An arginine on a strand of the target, the large ribosomal subunit protein mL49 from Agaricomycetes, meets the starting minibinder in several ways at once: by salt bridges, by hydrogen bonding and by side-chain packing. Every structure and binding outcome here is a computed prediction, and none comes from an experiment.

Target sequence: MRPRGLLKNARALTTSSVAASSSAPLQLAYDVPRNSNGSLPVYTDIRNGGTRHLTLIRNVEGNATRLADDIQQTLFPADSSEAARLKIRVHQNRHLILSGGRWKHSVVEWLSTKGF

Starting binder, 77 residues: SNSVSPGKAAAIRIIRRQMYRLLKELDELEKEMDIYKKRADTEEARERIKEIEEEIDRVYTQFIALMDALEALEAQN

Co-folded model of the target and the binder:
Amino acid sequence: MRPRGLLKNARALTTSSVAASSSAPLQLAYDVPRNSNGSLPVYTDIRNGGTRHLTLIRNVEGNATRLADDIQQTLFPADSSEAARLKIRVHQNRHLILSGGRWKHSVVEWLSTKGF
Amino acid sequence: SNSVSPGKAAAIRIIRRQMYRLLKELDELEKEMDIYKKRADTEEARERIKEIEEEIDRVYTQFIALMDALEALEAQN
């Protein structure tokens, strides 16, 4: 089994400054810390007579607007009906409120692929 | 759940009822905003939309505070 530390190769080829030699990968302008239970802080819709479906991403750190923009642009293909229905409101630079559909599963998957 | 005390269960029900009332209020605010957005673009309509947006923000603040309270209450055991 290869060591998880492929460090020998990574060290040789990518030294901490090599990212600077090609174009440093941008660190994300935001963080989505897991809650005290170790879960992503994505909370599903609360129905009131079936009138509203909300998905919330809570306690975002950093630039919540940038997170909202990234989700808007990349959660679904731009020509999809889902992308057209997806509405995201940034509240107090700390919470994202998503509406227009049932988005929890897609959001959790998206966050997981980003490394959160 | 079966292990939840009667007082805790009552508190949870009260919080959830208030959250549902806030969602209903949001729905009414969105409907009113849609009405003004469909009218001709006038200064009066723009001002009303702005007022509704501010009220929506206040309602979301309350809703999120109730979510925090509910989570804290449910985590107490």

That arginine is target R89, which touches E53, I56, D57 and Y60 on the binder's second helix. Further along this helix, I64 rests against target L56, H91 and H95, while D68 and E71 pair with target R58. The binder's first helix contributes Y20, against target R47, and L23, against target L54.

The first variant, E53D, shortens a binder glutamate that holds target R89 through a salt bridge and a backbone hydrogen bond. By the model, it is more likely to bind, and it becomes the best design so far. The aspartate keeps both interactions, while binder I64 loses touch with target L56. The contacts do not explain the gain.

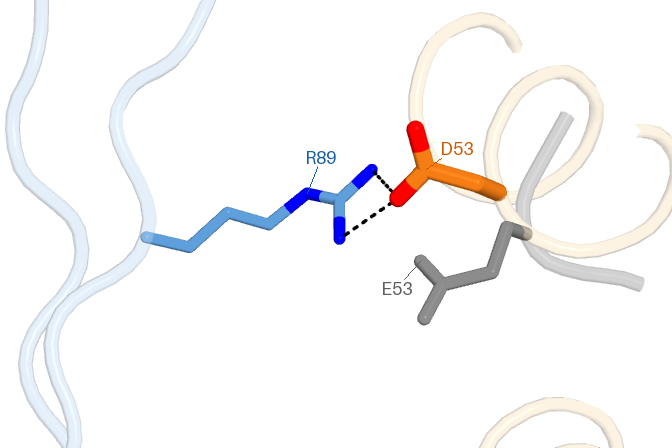
E53D beside target R89, with the old side chain in gray, the new one in orange and target residues in blue. The close-ups each come from a single predicted structure, whose polar contacts are dashed; a bond that most other predictions lack is treated as absent in the text.

Y20A removes a first-helix ring that, in the best design so far, lies against target G49. The predicted chance of binding is about the same, and Y20 stays. The alanine makes no lasting contact with the target, and binder E71 picks up a hydrogen bond to target Y43. The ring seems to contribute little, unless the new bond offsets its loss.

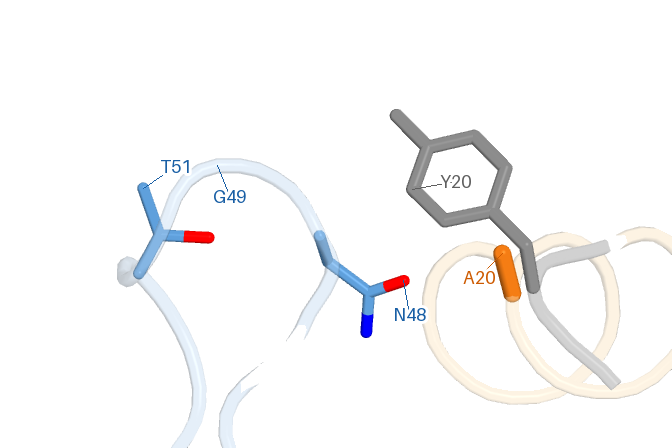
Y20A with target N48, G49 and T51.

M19Y+D68T changes a first-helix methionine with no stable target contact and the second-helix aspartate that pairs with target R58. The model finds this variant far less likely to bind. Y19 lies against target D45 and hydrogen-bonds to it, but T68 only grazes R58, and binder M67 comes off target L56. The lost salt bridge is a plausible cause, though the two mutations cannot be separated here.

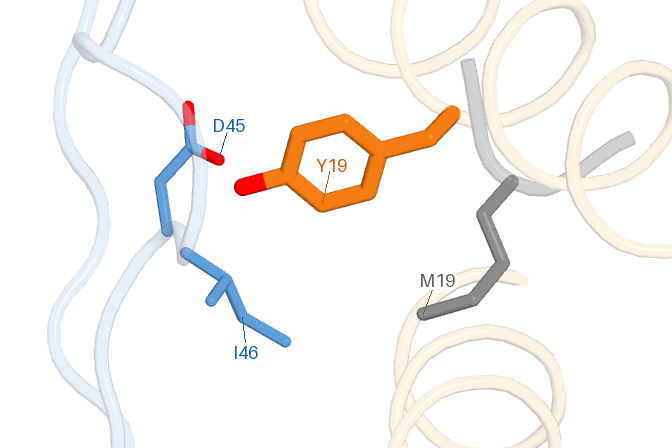
M19Y with target D45 and I46.

R16N puts a shorter, neutral side chain in place of a first-helix arginine that just brushes target N48. Binding becomes less likely in the prediction. The asparagine makes an equally faint contact with target R47, so the interface offers no clear reason for the drop.

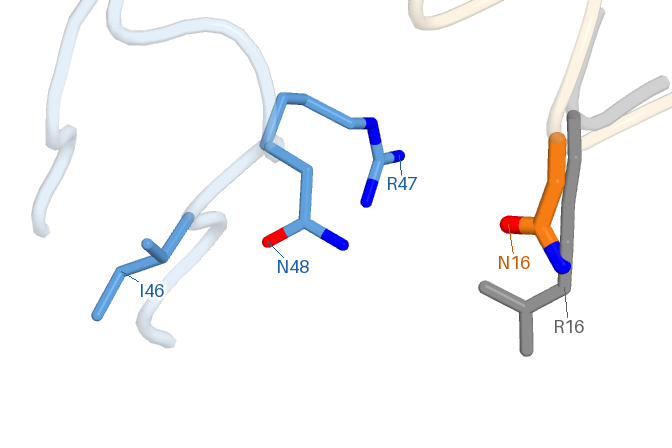
R16N near target I46, R47 and N48.

R16I+L23Y replaces the same arginine along with binder L23, which at this stage only skims target T51 and L54. The pair is less likely to bind, by the model. I16 lightly touches target R47 and N48, and Y23 settles against target N48, R52 and L54. The fuller contact brings no net benefit. Both variants that remove R16 fall behind, which hints that it is useful, although the tyrosine may carry its own cost.

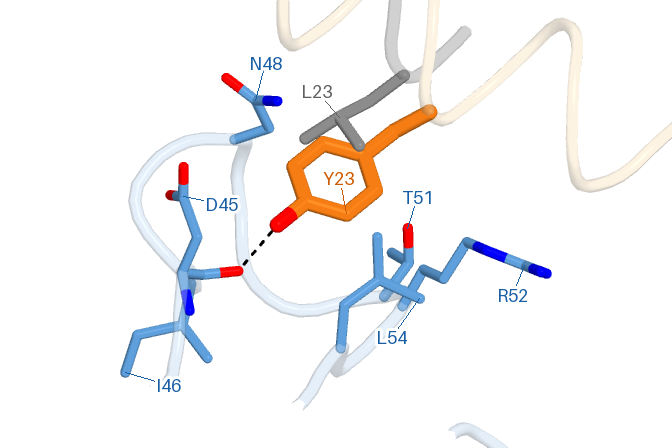
L23Y among target residues including N48, T51, R52 and L54.

I56F puts an aromatic ring where a second-helix isoleucine leans on target R89. The computed likelihood of binding falls sharply. The model cannot place this binder on the target with confidence, so there are no new contacts to read. Possibly the larger, rigid ring does not fit beside an arginine that binder D53 and D57 also hold.

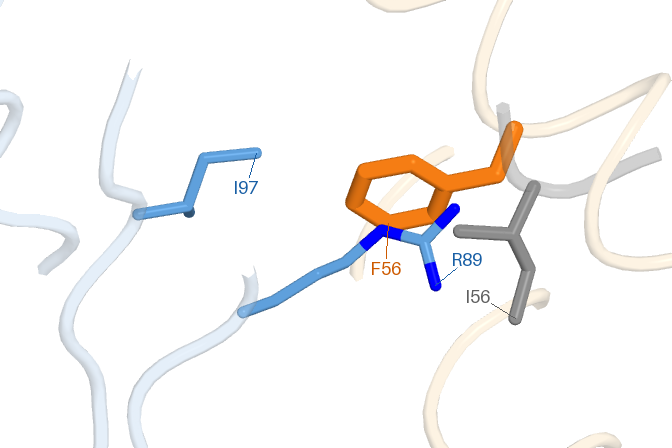
I56F with target R89 and I97.

M19W returns to the binder methionine that has no consistent partner on the target, this time as a single mutation. The model rates the variant less likely to bind. The tryptophan presses against target D45 and I46, while binder I64 loses its contact with target H91. Added bulk on the first helix may disturb how the second helix sits, which would also fit the earlier variant containing M19Y.

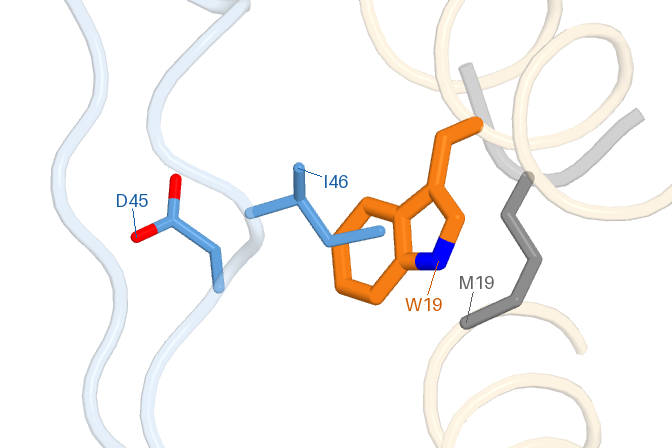
M19W next to target D45 and I46.

F63Y adds a hydroxyl to a second-helix phenylalanine that makes no regular contact with the target. This variant is predicted to be more likely to bind, and F63Y joins E53D in the best design so far. Y63 hydrogen-bonds to target D45 and lies on target L54 and L56, and binder E30 gains a salt bridge to target R47. Tyrosine probably suits this spot because its ring can cover the leucines while its polar tip reaches the nearby carboxylate.

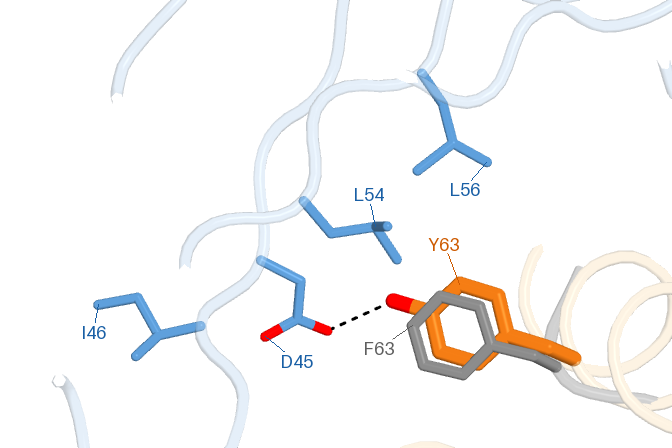
F63Y with target D45, I46, L54 and L56.

D27A+E71D alters two binder acids: D27, which rests on target R52 and forms a salt bridge with it, and E71, which pairs with target R58. By the model, binding is less likely. A27 no longer holds on to the target, whereas D71 keeps its salt bridge. That points to the loss at position 27 as the likelier cause, without isolating it.

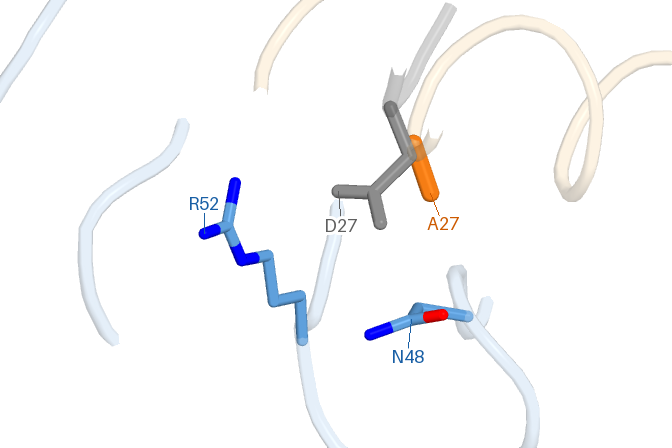
D27A beside target N48 and R52.

I64V trims one carbon from the binder isoleucine that now sits against target L56, H91 and H95. The variant comes out far less likely to bind in the model. Valine reaches only H95. Elsewhere, binder T61 loses its hydrogen bond to target Q92, and binder L23 moves from target R47 to L54. R47 also loses its salt bridge with binder E30 and ends up near the like charge of binder R16. An underfilled site at position 64 seems to unsettle both helices.

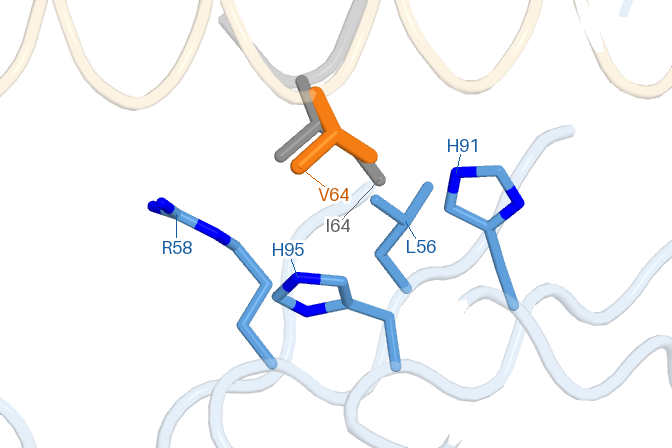
I64V with target L56, R58, H91 and H95.

L23K+D68Y replaces the binder leucine lying on target D45 and R47 and the aspartate paired with target R58. Predicted binding is far less likely. The binder shifts on the target, with K23 touching target T51 and forming a salt bridge to target D45 and a hydrogen bond to its backbone. Y68 lies against target R58 and H95 and hydrogen-bonds to N59. Binder E30, however, parts from target R47, and binder Y63 from target L56. Both variants lacking D68 fall a long way, suggesting that its charge matters, though each carries a second mutation.

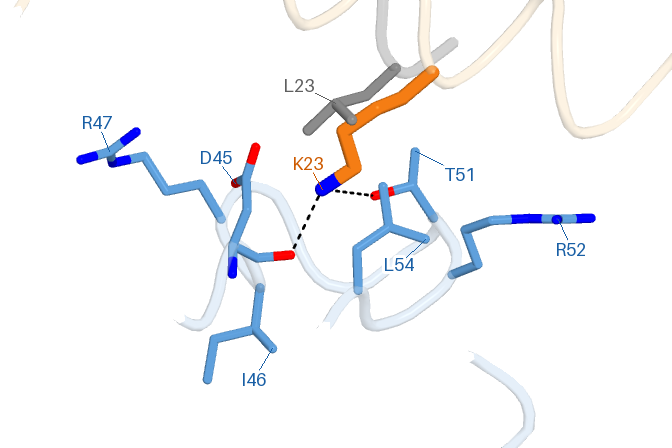
L23K among target residues including D45, R47 and T51.

E30D shortens a first-helix glutamate that forms salt bridges with target R47 and R52. The model judges this variant less likely to bind. D30 keeps only R52, and binder Y63 loses contact with target L54. The extra methylene of glutamate probably provides the reach needed to engage both arginines.

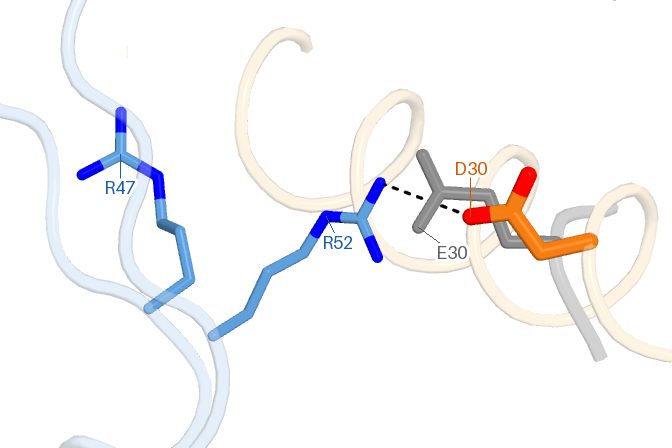
E30D with target R47 and R52.

I64F places a larger, aromatic side chain at the binder position facing target L56, H91 and H95. The result is more likely to bind, by the model, and the best design so far becomes E53D+F63Y+I64F. F64 retains those partners and extends to target I97, although binder Y63 gives up target L54. Read alongside the valine variant, this suggests a patch that rewards fuller hydrophobic coverage.

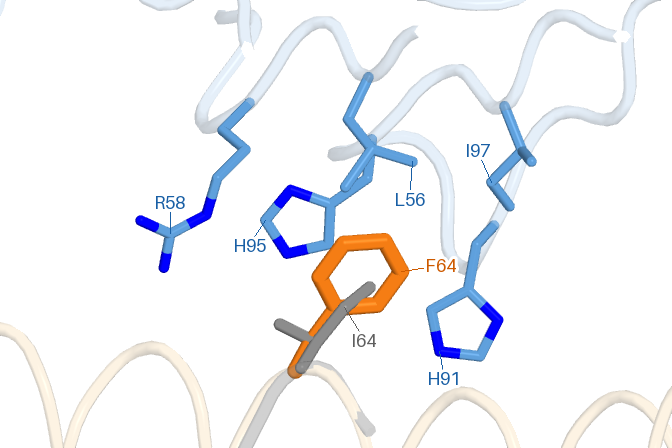
I64F with target L56, R58, H91, H95 and I97.

F64E exchanges that ring, with its contacts to target L56, H91, H95 and I97, for a carboxylate. The modelled chance of binding drops steeply. The binder adopts a different pose, in which E64 lies against target Y43 and K104, forms a salt bridge with K104 and hydrogen-bonds to the backbone of target T44. Burying a charge against leucine and isoleucine is costly, which probably makes the original arrangement unfavorable.

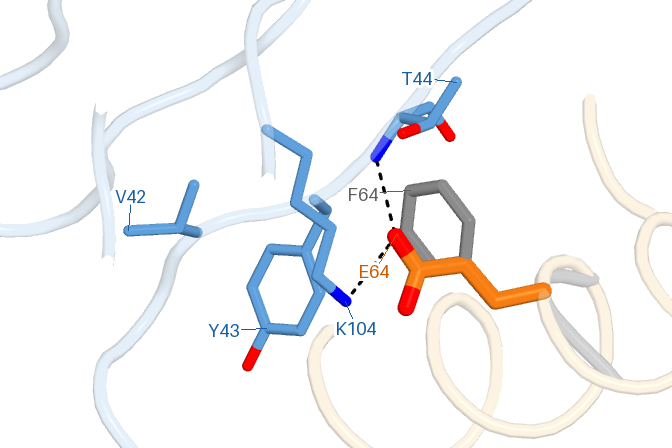
F64E with target V42, Y43, T44 and K104, the earlier binder superposed on the variant's pose.

D27W puts a bulky indole in place of the binder aspartate, which currently pairs with target R47 and touches N48. In the model, binding is about as likely as before, so D27 is kept. The tryptophan lies against target R52. Its packing may make up for the missing salt bridge, something the alanine tried here could not offer.

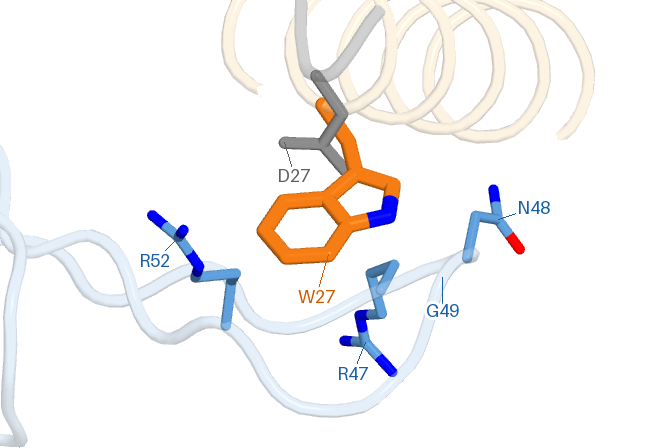
D27W near target R47, N48, G49 and R52.

Y60W+E71D enlarges the binder tyrosine resting on target R89, H91 and I97 and shortens the glutamate paired with target R58. The model finds this variant more likely to bind, and both mutations are carried forward. W60 covers H91 and I97 but leaves R89, and D71 preserves the salt bridge. The broader ring may fit better, but the contacts do not settle this. E71D also appeared in a variant that fell behind, and neither mutation is tested alone, so the credit belongs to the pair.

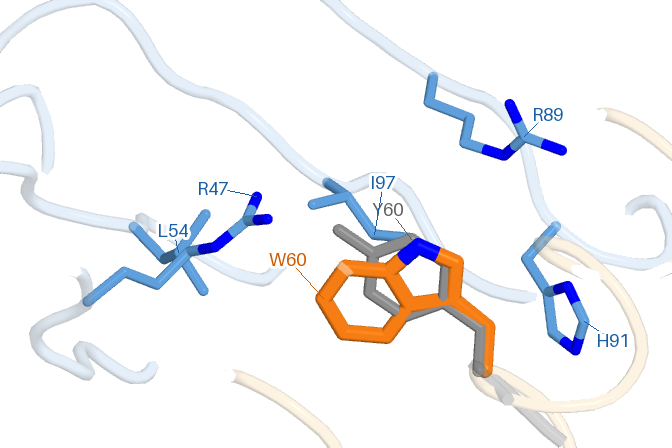
Y60W with target residues including R89, H91 and I97.

The best design overall is E53D+Y60W+F63Y+I64F+E71D. By the model, it is far more likely to bind than the starting design, and its interface is predicted with confidence.

Final sequence: SNSVSPGKAAAIRIIRRQMYRLLKELDELEKEMDIYKKRADTEEARERIKEIDEEIDRVWTQYFALMDALDALEAQN

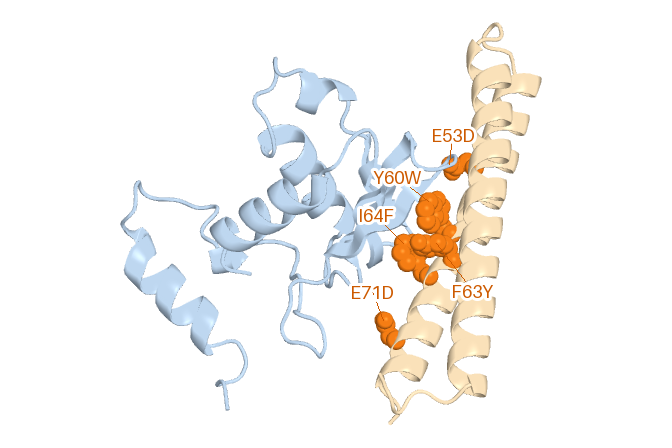
The whole final complex, with the target in pale blue, the binder in pale orange and the side chains that differ from the start as orange spheres.

For this target, the predictions favor a helix that lays aromatic side chains across the strands, with acids placed to meet the surrounding arginines. Binder position 64 gives the clearest signal: phenylalanine, covering target L56, H91, H95 and I97, does better than isoleucine, while valine and glutamate do far worse. Position 63 favors a tyrosine that can both rest on target L56 and hydrogen-bond to D45. Around these, the final binder has W60 on target H91 and I97, T61 hydrogen-bonded to target H91 and Q92, and M67 on target Y43, L56 and R58.

At the edges, the favored design meets target R89 with D53 and D57, target R58 with D68 and D71, and target R47 and R52 with D27 and E30. The preferred length of acid depends on the position, with aspartate ahead at 53 and glutamate at 30, while 27 also tolerates tryptophan. The predictions argue against shrinking position 64 or making it acidic, against phenylalanine at 56 and against large rings at 19. They also favor keeping binder R16 and, on the less direct evidence of paired mutations, L23 and D68.